# Designing a minibinder for an HNH domain-containing protein from Pirellulaceae

Target sequence: MSEDDVITHLKRLEEKIDIGFAQIIDRIEAIERRRNPTGETRAQLVRTVRDFYRSYNCPCCEEVAILDDRGSPLSIAQYDHWYSKSKSRPTEMWVVCQTCNLKLESDSDFKHRSQTRFASFQVRRDQLMQPLLK

Starting binder: GRALIRGFIFRNKTTGAPRLTLDAVYRDEDGEVVFKDYVYNLSDPEHRAEGEALLARVDPEVFARLDELIAAVMADIDADFIFDVEVPVSVLQ

Predicted starting complex, target first:
Amino acid sequence: MSEDDVITHLKRLEEKIDIGFAQIIDRIEAIERRRNPTGETRAQLVRTVRDFYRSYNCPCCEEVAILDDRGSPLSIAQYDHWYSKSKSRPTEMWVVCQTCNLKLESDSDFKHRSQTRFASFQVRRDQLMQPLLK
Amino acid sequence: GRALIRGFIFRNKTTGAPRLTLDAVYRDEDGEVVFKDYVYNLSDPEHRAEGEALLARVDPEVFARLDELIAAVMADIDADFIFDVEVPVSVLQ
Repeated sequence: MSEDDVITHLKRLEEKIDIGFAQIIDRIEAIERRRNPTGETRAQLVRTVRDFYRSYNCPCCEEVAILDDRGSPLSIAQYDHWYSKSKSRPTEMWVVCQTCNLKLESDSDFKHRSQTRFASFQVRRDQLMQPLLK
Repeated sequence: GRALIRGFIFRNKTTGAPRLTLDAVYRDEDGEVVFKDYVYNLSDPEHRAEGEALLARVDPEVFARLDELIAAVMADIDADFIFDVEVPVSVLQ
């Protein structure tokens, strides 16, 4: 095997590695877009609490405020995907307090008991869904 | 352009105070969709003044009934008033 043949093989391998990383990055970004809510989605979730629950409180526990006096989300407000991160869709989300967010992930009994409240939130959210202009 | 606005008057369950909310959606000068919320605690005199000024421009008929609607929602925590209007975007400026 000549030195030129080895150099050519190494360059070809480097190209394959670069393509592989680009493909991995593209897939990671696609997963993140699916998991992370857009600004429009976050606005819809906040509007659901503020306007349909007529409250600043977490819709899960109904005890902890997640919005401030101007109706803006507090730092403890968390955007929870109801299904696992690999299954989640932007339409299957709500906004809850930090404590409820952790309990929904770690406590299957709490998640089961919260299912009716999540379903009710989705009904309210669907009633608020605004069409795009045009 | 034109803005679509959904308004809410209700007694906020967290604070017990009457609340005016205007949820607007419109396209800006660049054609981008904008979601803009106007939220007023009607127990705060400064908020109320700001909310009344905007409401009077957005929906004069609801503005004319504002005192009546506040009284209704304060008397019944479950009462609310929801309305929809379409106005020129310039009304929001």

All structures and binding effects described here came from computational prediction rather than laboratory measurement.

## The sheet facing target Arg47

Round 1 tested D23V. On the binder's second strand, Asp23 formed salt bridges with target Arg47 and Arg50 but lay near Asp51. The predicted effect on binding was positive, and this design became the incumbent, the basis for further mutations. Val23 rested against target Arg47, while binder Thr21 gained a hydrogen bond to target Asp51 and binder Ala24 lost its backbone bond to Arg47. Relieving repulsion from Asp51 probably outweighed the lost salt bridges.

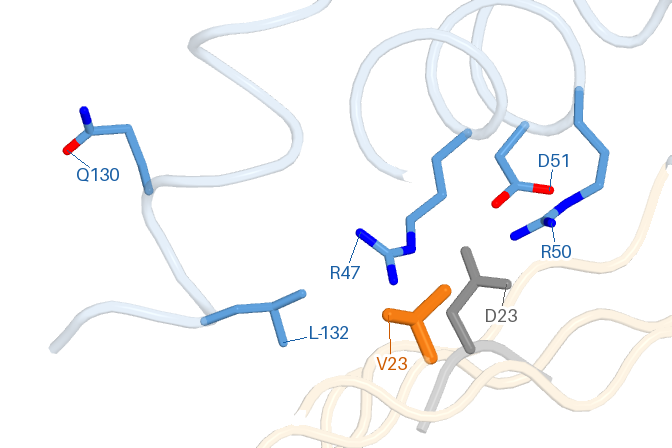
D23V near target Arg47, Arg50 and Asp51, with the old side chain gray, the new one orange and target residues blue. The close-ups each come from a single predicted structure, whose polar contacts are dashed; the discussion ignores those that don't recur across predictions.

Round 2 tried F35E on the third strand, where the binder's phenylalanine lay against target Arg47 and Met129. The mutation compromised predicted affinity and was dropped. Glu35 formed a salt bridge with Arg47, apparently a poor exchange for nonpolar contact.

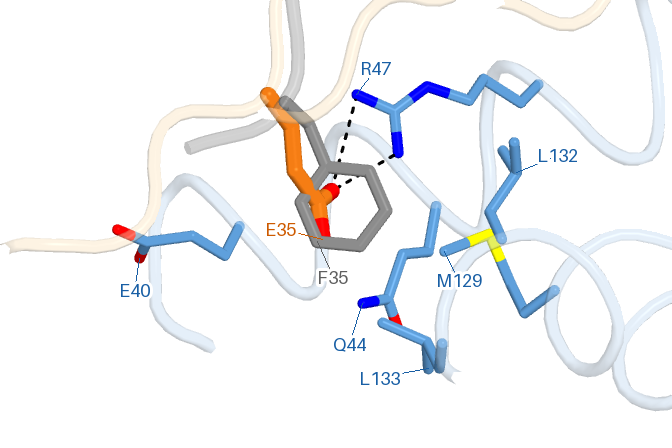
F35E with target Glu40, Arg47 and Met129.

Round 3 paired K13R+F35N. Besides replacing Phe35, it altered the binder's loop residue Lys13, which touched target Arg54 and shared a backbone hydrogen bond with it. The computed result was a setback, and both were discarded. Binder Arg13 kept that bond but brought like charges together, while Asn35 touched target Arg47 without Met129. Either change could have been responsible.

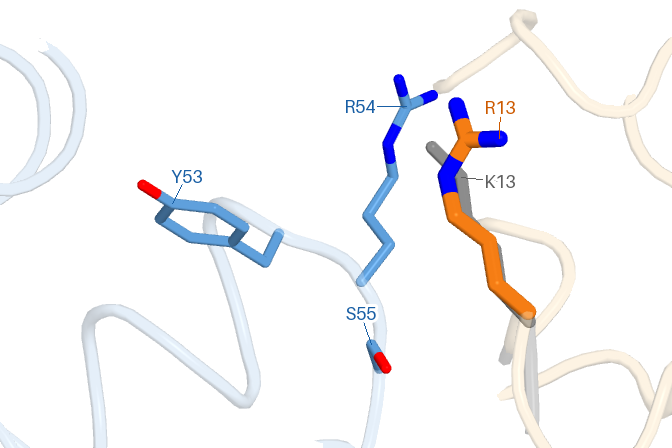
K13R beside target Tyr53, Arg54 and Ser55.

Round 4 introduced V23I where the binder's valine met target Arg47. With isoleucine in place, modelled binding about matched the incumbent's, so valine stayed. Ile23 made the same contact, suggesting that the extra carbon fitted but added little.

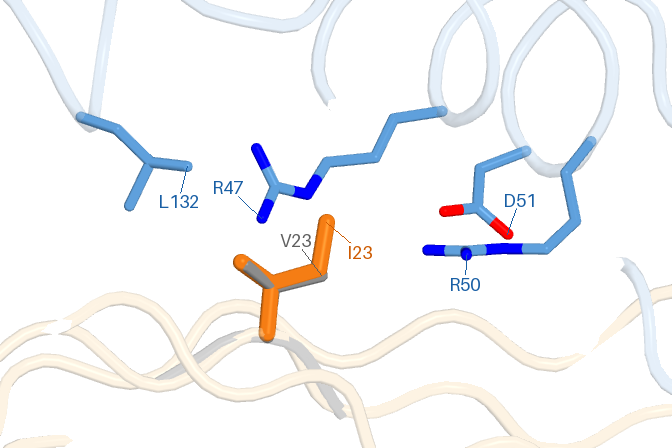
V23I near target Arg47, Arg50 and Asp51, with the old binder superimposed on the new pose.

Round 5 combined R19Q+D37E. On the binder's second strand, Arg19 hydrogen-bonded to target Tyr56 and the Asp69 backbone; on the third, Asp37 paired with target Arg47 and Arg50. The predicted effect was neutral, and neither was kept. Gln19 retained the Tyr56 bond and Glu37 both salt bridges, which plausibly cushioned the changes.

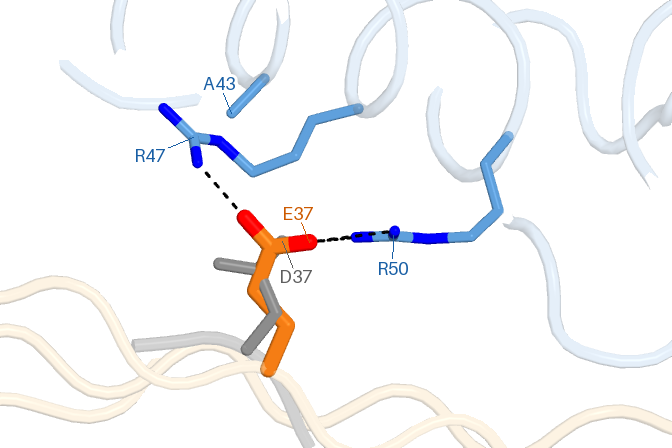
D37E with target Ala43, Arg47 and Arg50.

## The first strand and its neighbours

Round 6 examined R6M. The binder's Arg6 hydrogen-bonded to the backbone of target Gln127 and touched Pro131. The mutation severely compromised predicted affinity and was rejected. No reliable complex emerged, perhaps because methionine's side chain cannot donate such a bond.

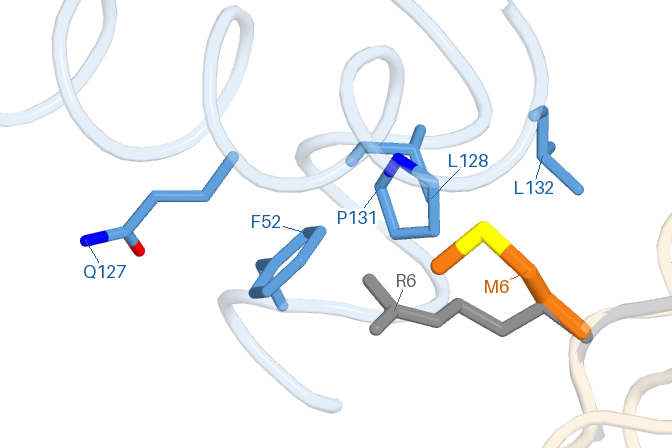
R6M, overlaid on the earlier design's pose, near target Gln127, Leu128 and Pro131.

Round 7 made R11H at a first-strand binder position that only grazed target Arg54. The prediction was a setback, so arginine stayed. His11 was just as peripheral, and the contacts did not explain the decline.

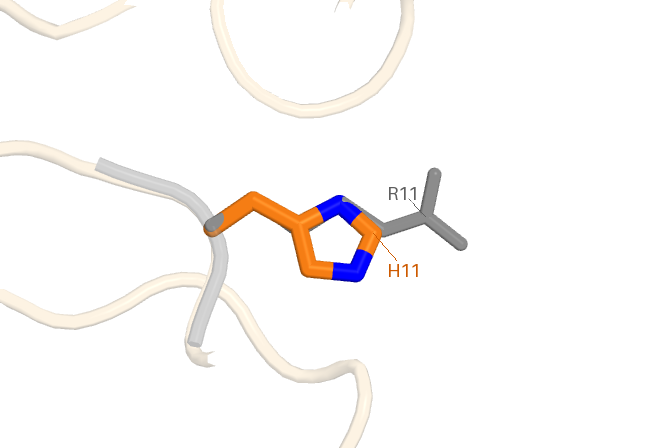
R11H, with no target residue close enough to draw.

Round 8 joined F10W+T21H. Binder Phe10 lay against target Asp51 and Arg54, while Thr21, on the next strand, hydrogen-bonded to Asp51. With both mutations in place, expected binding was far weaker than the incumbent's, and they were abandoned. Trp10 touched target Arg50 and Arg54, and His21 still bonded to Asp51. However, binder Asn12 lost contact with target Tyr56, and binder Thr14 lost its bonds to Ser55 and Tyr56. The added bulk may have displaced this loop, though neither mutation was tested alone.

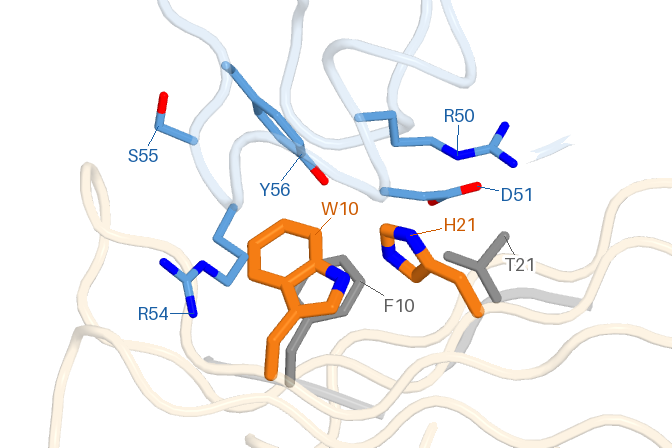
F10W+T21H among target Arg50, Asp51, Arg54 and Tyr56.

## The sheet and its margins

Round 9 tested D84M on the binder's fourth strand, where aspartate had no lasting target contact. The computed effect was neutral, and the incumbent stood. Met84 reached target Pro131 and binder Arg6 met target Leu128, but these peripheral contacts seemed to add little.

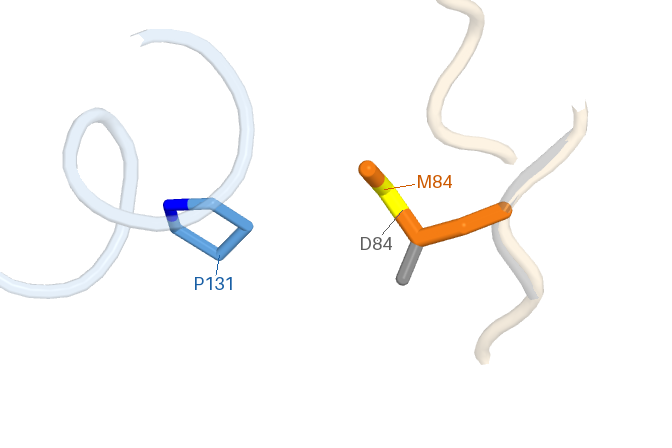
D84M beside target Pro131, with the old binder superimposed on the new pose.

Round 10 returned with F35D to the binder ring contacting target Arg47 and Met129. The mutation reduced predicted affinity and was dropped. Asp35 formed a salt bridge with Arg47 but sat near target Glu40. As with glutamate, charge appeared to be a poor substitute for a nonpolar side chain.

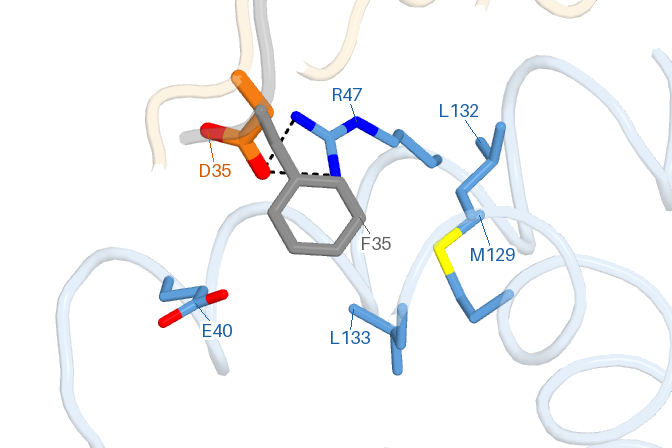
F35D with target Glu40, Arg47 and Met129.

Round 11 paired L4I+D37Y. The binder's first-strand Leu4 brushed target Leu132, while Asp37 bridged target Arg47 and Arg50. The modelled result was a major setback, and neither survived. The complex could not be placed with confidence. Losing the acid was the likelier cause, although L4I could not be excluded.

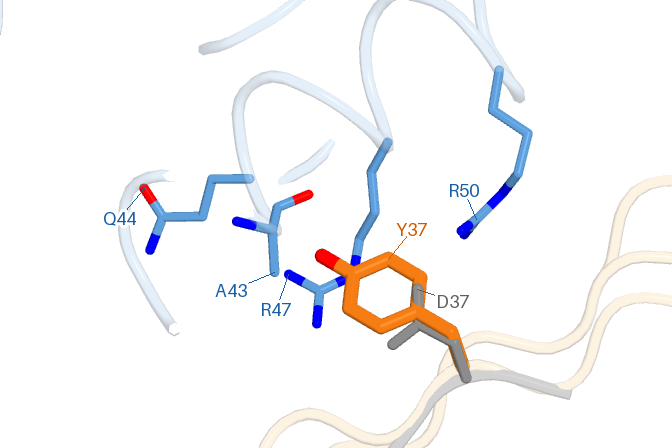
D37Y, overlaid on the earlier design's pose, near target Arg47 and Arg50.

Round 12 tried A79L in a binder loop that lightly touched target Arg54. With leucine in place, predicted binding resembled the incumbent's, so alanine remained. Leu79 also only skimmed Arg54, apparently finding nothing more to grip.

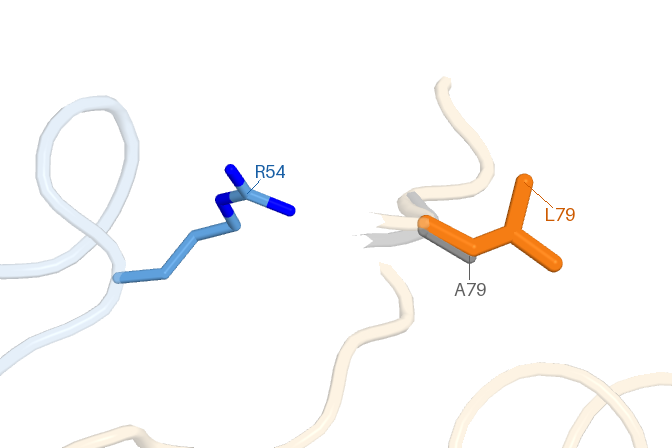
A79L beside target Arg54.

Round 13 introduced T21K, replacing the binder threonine that hydrogen-bonded to target Asp51. The predicted effect was strongly negative, and threonine was retained. No dependable pose was found. Lysine might have paired with Asp51, but its length and charge probably suited a site flanked by target Arg47 and Arg50 poorly.

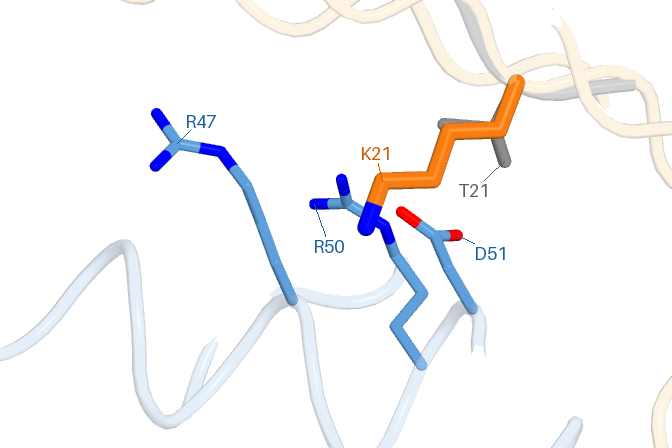
T21K, overlaid on the earlier design's pose, near target Arg47, Arg50 and Asp51.

Round 14 combined F35V+D44S. Binder Phe35 touched target Arg47 and Met129, whereas Asp44, in a loop, had no stable partner. The pair spared predicted affinity but was not adopted. Val35 met target Glu40 and Arg47, binder Val25 gained target Leu133, and Ser44 stayed unengaged. Since valine also lacked the Met129 contact, nonpolar character may have mattered more at position 35 than that particular partner.

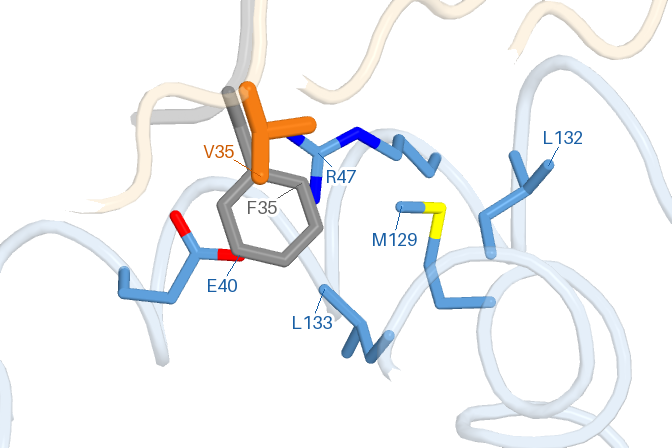
F35V with target Glu40, Arg47 and Met129.

## The first strand and the target's loops

Round 15 tested F8G+H47Y. The binder's first-strand Phe8 lay against target Asp51 and Leu128, and His47, in its first helix, hydrogen-bonded to target Arg70. The computed result was a severe setback, and both were discarded. No trustworthy complex emerged. Glycine could have left a gap and loosened the strand, or tyrosine could have crowded Arg70.

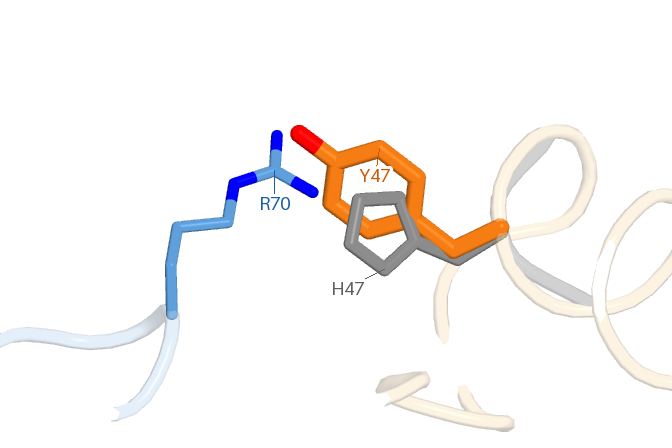
H47Y, overlaid on the earlier design's pose, beside target Arg70.

Round 16 paired R6Q+D44Y, changing the binder arginine bonded to target Gln127's backbone and the unengaged loop aspartate. With both in place, modelled binding was about level with the incumbent's, and neither was kept. Gln6 hydrogen-bonded to the backbone of target Met129 and Tyr44 to target Asp69, while other contacts came and went. The contrast with methionine suggested that position 6 preferred a hydrogen-bond donor, although Tyr44 may have offset a loss.

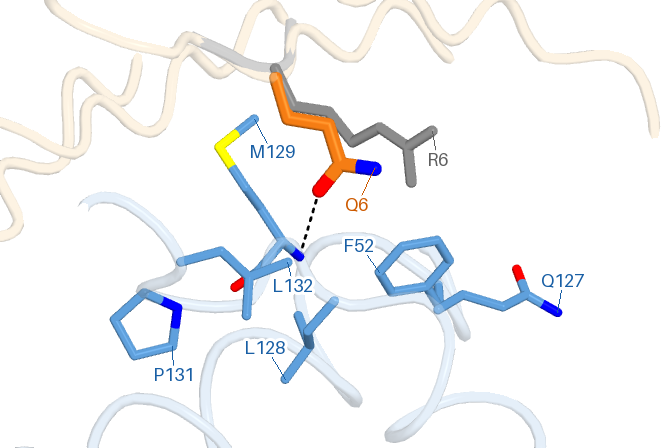
R6Q near target Gln127, Leu128 and Met129.

Round 17 made F8Q alone, replacing the binder ring that touched target Asp51 and Leu128. The predicted effect was positive, and this design became the incumbent. Gln8 gave up Leu128 but stayed against Asp51 and hydrogen-bonded to its backbone. Satisfying that polar group was probably worth more than the lost hydrophobic contact.

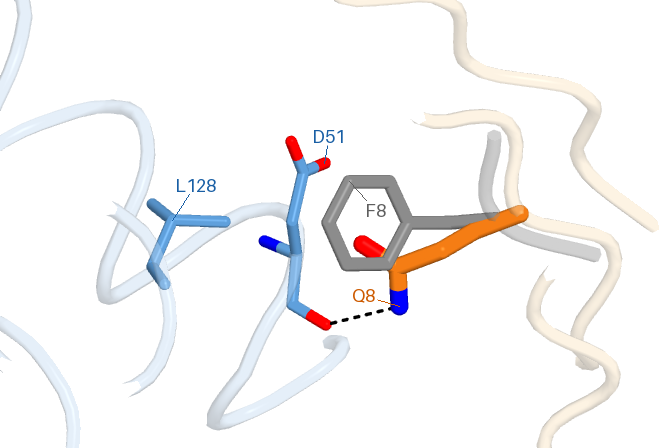
F8Q with target Asp51 and Leu128.

Round 18 combined T15D+R19M. The binder's loop residue Thr15 leaned against target Tyr56, while Arg19 hydrogen-bonded to Tyr56 and the Asp69 backbone. The pair boosted predicted affinity and was carried forward. Asp15 hydrogen-bonded to Tyr56, whereas Met19 made only glancing contacts. Binder Asn41 now bonded to target Asp69's backbone, and binder Asn12 gained contact with target Ser55. Both of Arg19's bonds thus had replacements, and less positive charge may have suited this arginine-rich surface, but the credit could not be divided.

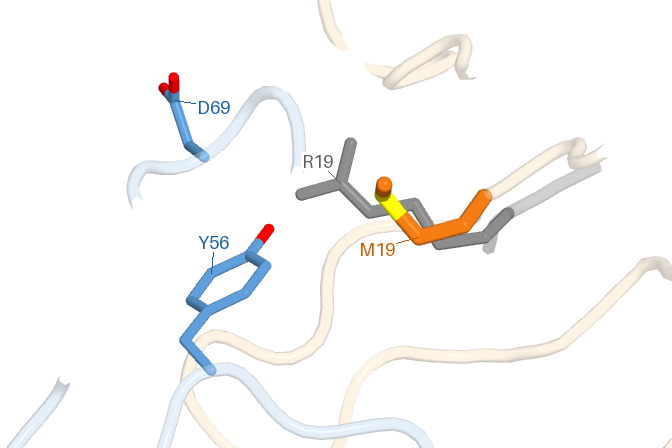
R19M beside target Tyr56 and Asp69.

## The whole interface

The best design carried D23V+F8Q+T15D+R19M. Its predicted binding was far better than the starting binder's, and its interface was modelled with confidence.

Final binder: GRALIRGQIFRNKTDGAPMLTLVAVYRDEDGEVVFKDYVYNLSDPEHRAEGEALLARVDPEVFARLDELIAAVMADIDADFIFDVEVPVSVLQ

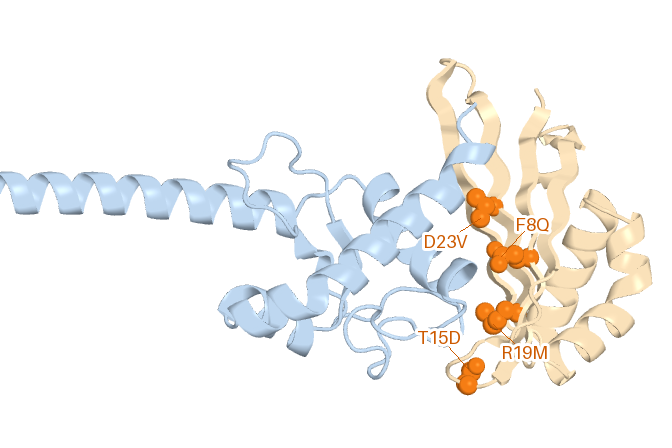
The final complex, with the target pale blue, the binder pale orange and side chains that differ from the start as orange spheres.

Around target Arg47 and Arg50, the predictions favored valine or isoleucine at binder position 23, a nonpolar residue at 35 and an acid at 37. Target Asp51 was best served by neutral hydrogen-bonding partners, binder Gln8 and Thr21. Position 6 appeared to prefer a polar side chain, though Arg6 ended up simply touching target Leu128.

In the final model, the target's loop from Arg54 to Asn57 was held by binder Phe10, Asn12, the Lys13 backbone, Thr14 and Asp15, with Asp80 pairing with Arg54. Binder Asn41, Asp44 and His47 engaged the target's Asp69 and Arg70.

The predictions argued against acids at binder positions 23 and 35, lysine at 21, methionine at 6 and histidine at 11. Paired mutations also cast suspicion on enlarging 10 and 21 together, removing the acid at 37, and combining glycine at 8 with tyrosine at 47. Overall, they favored compact nonpolar contacts and well-placed hydrogen bonds over adding a salt bridge wherever one could form.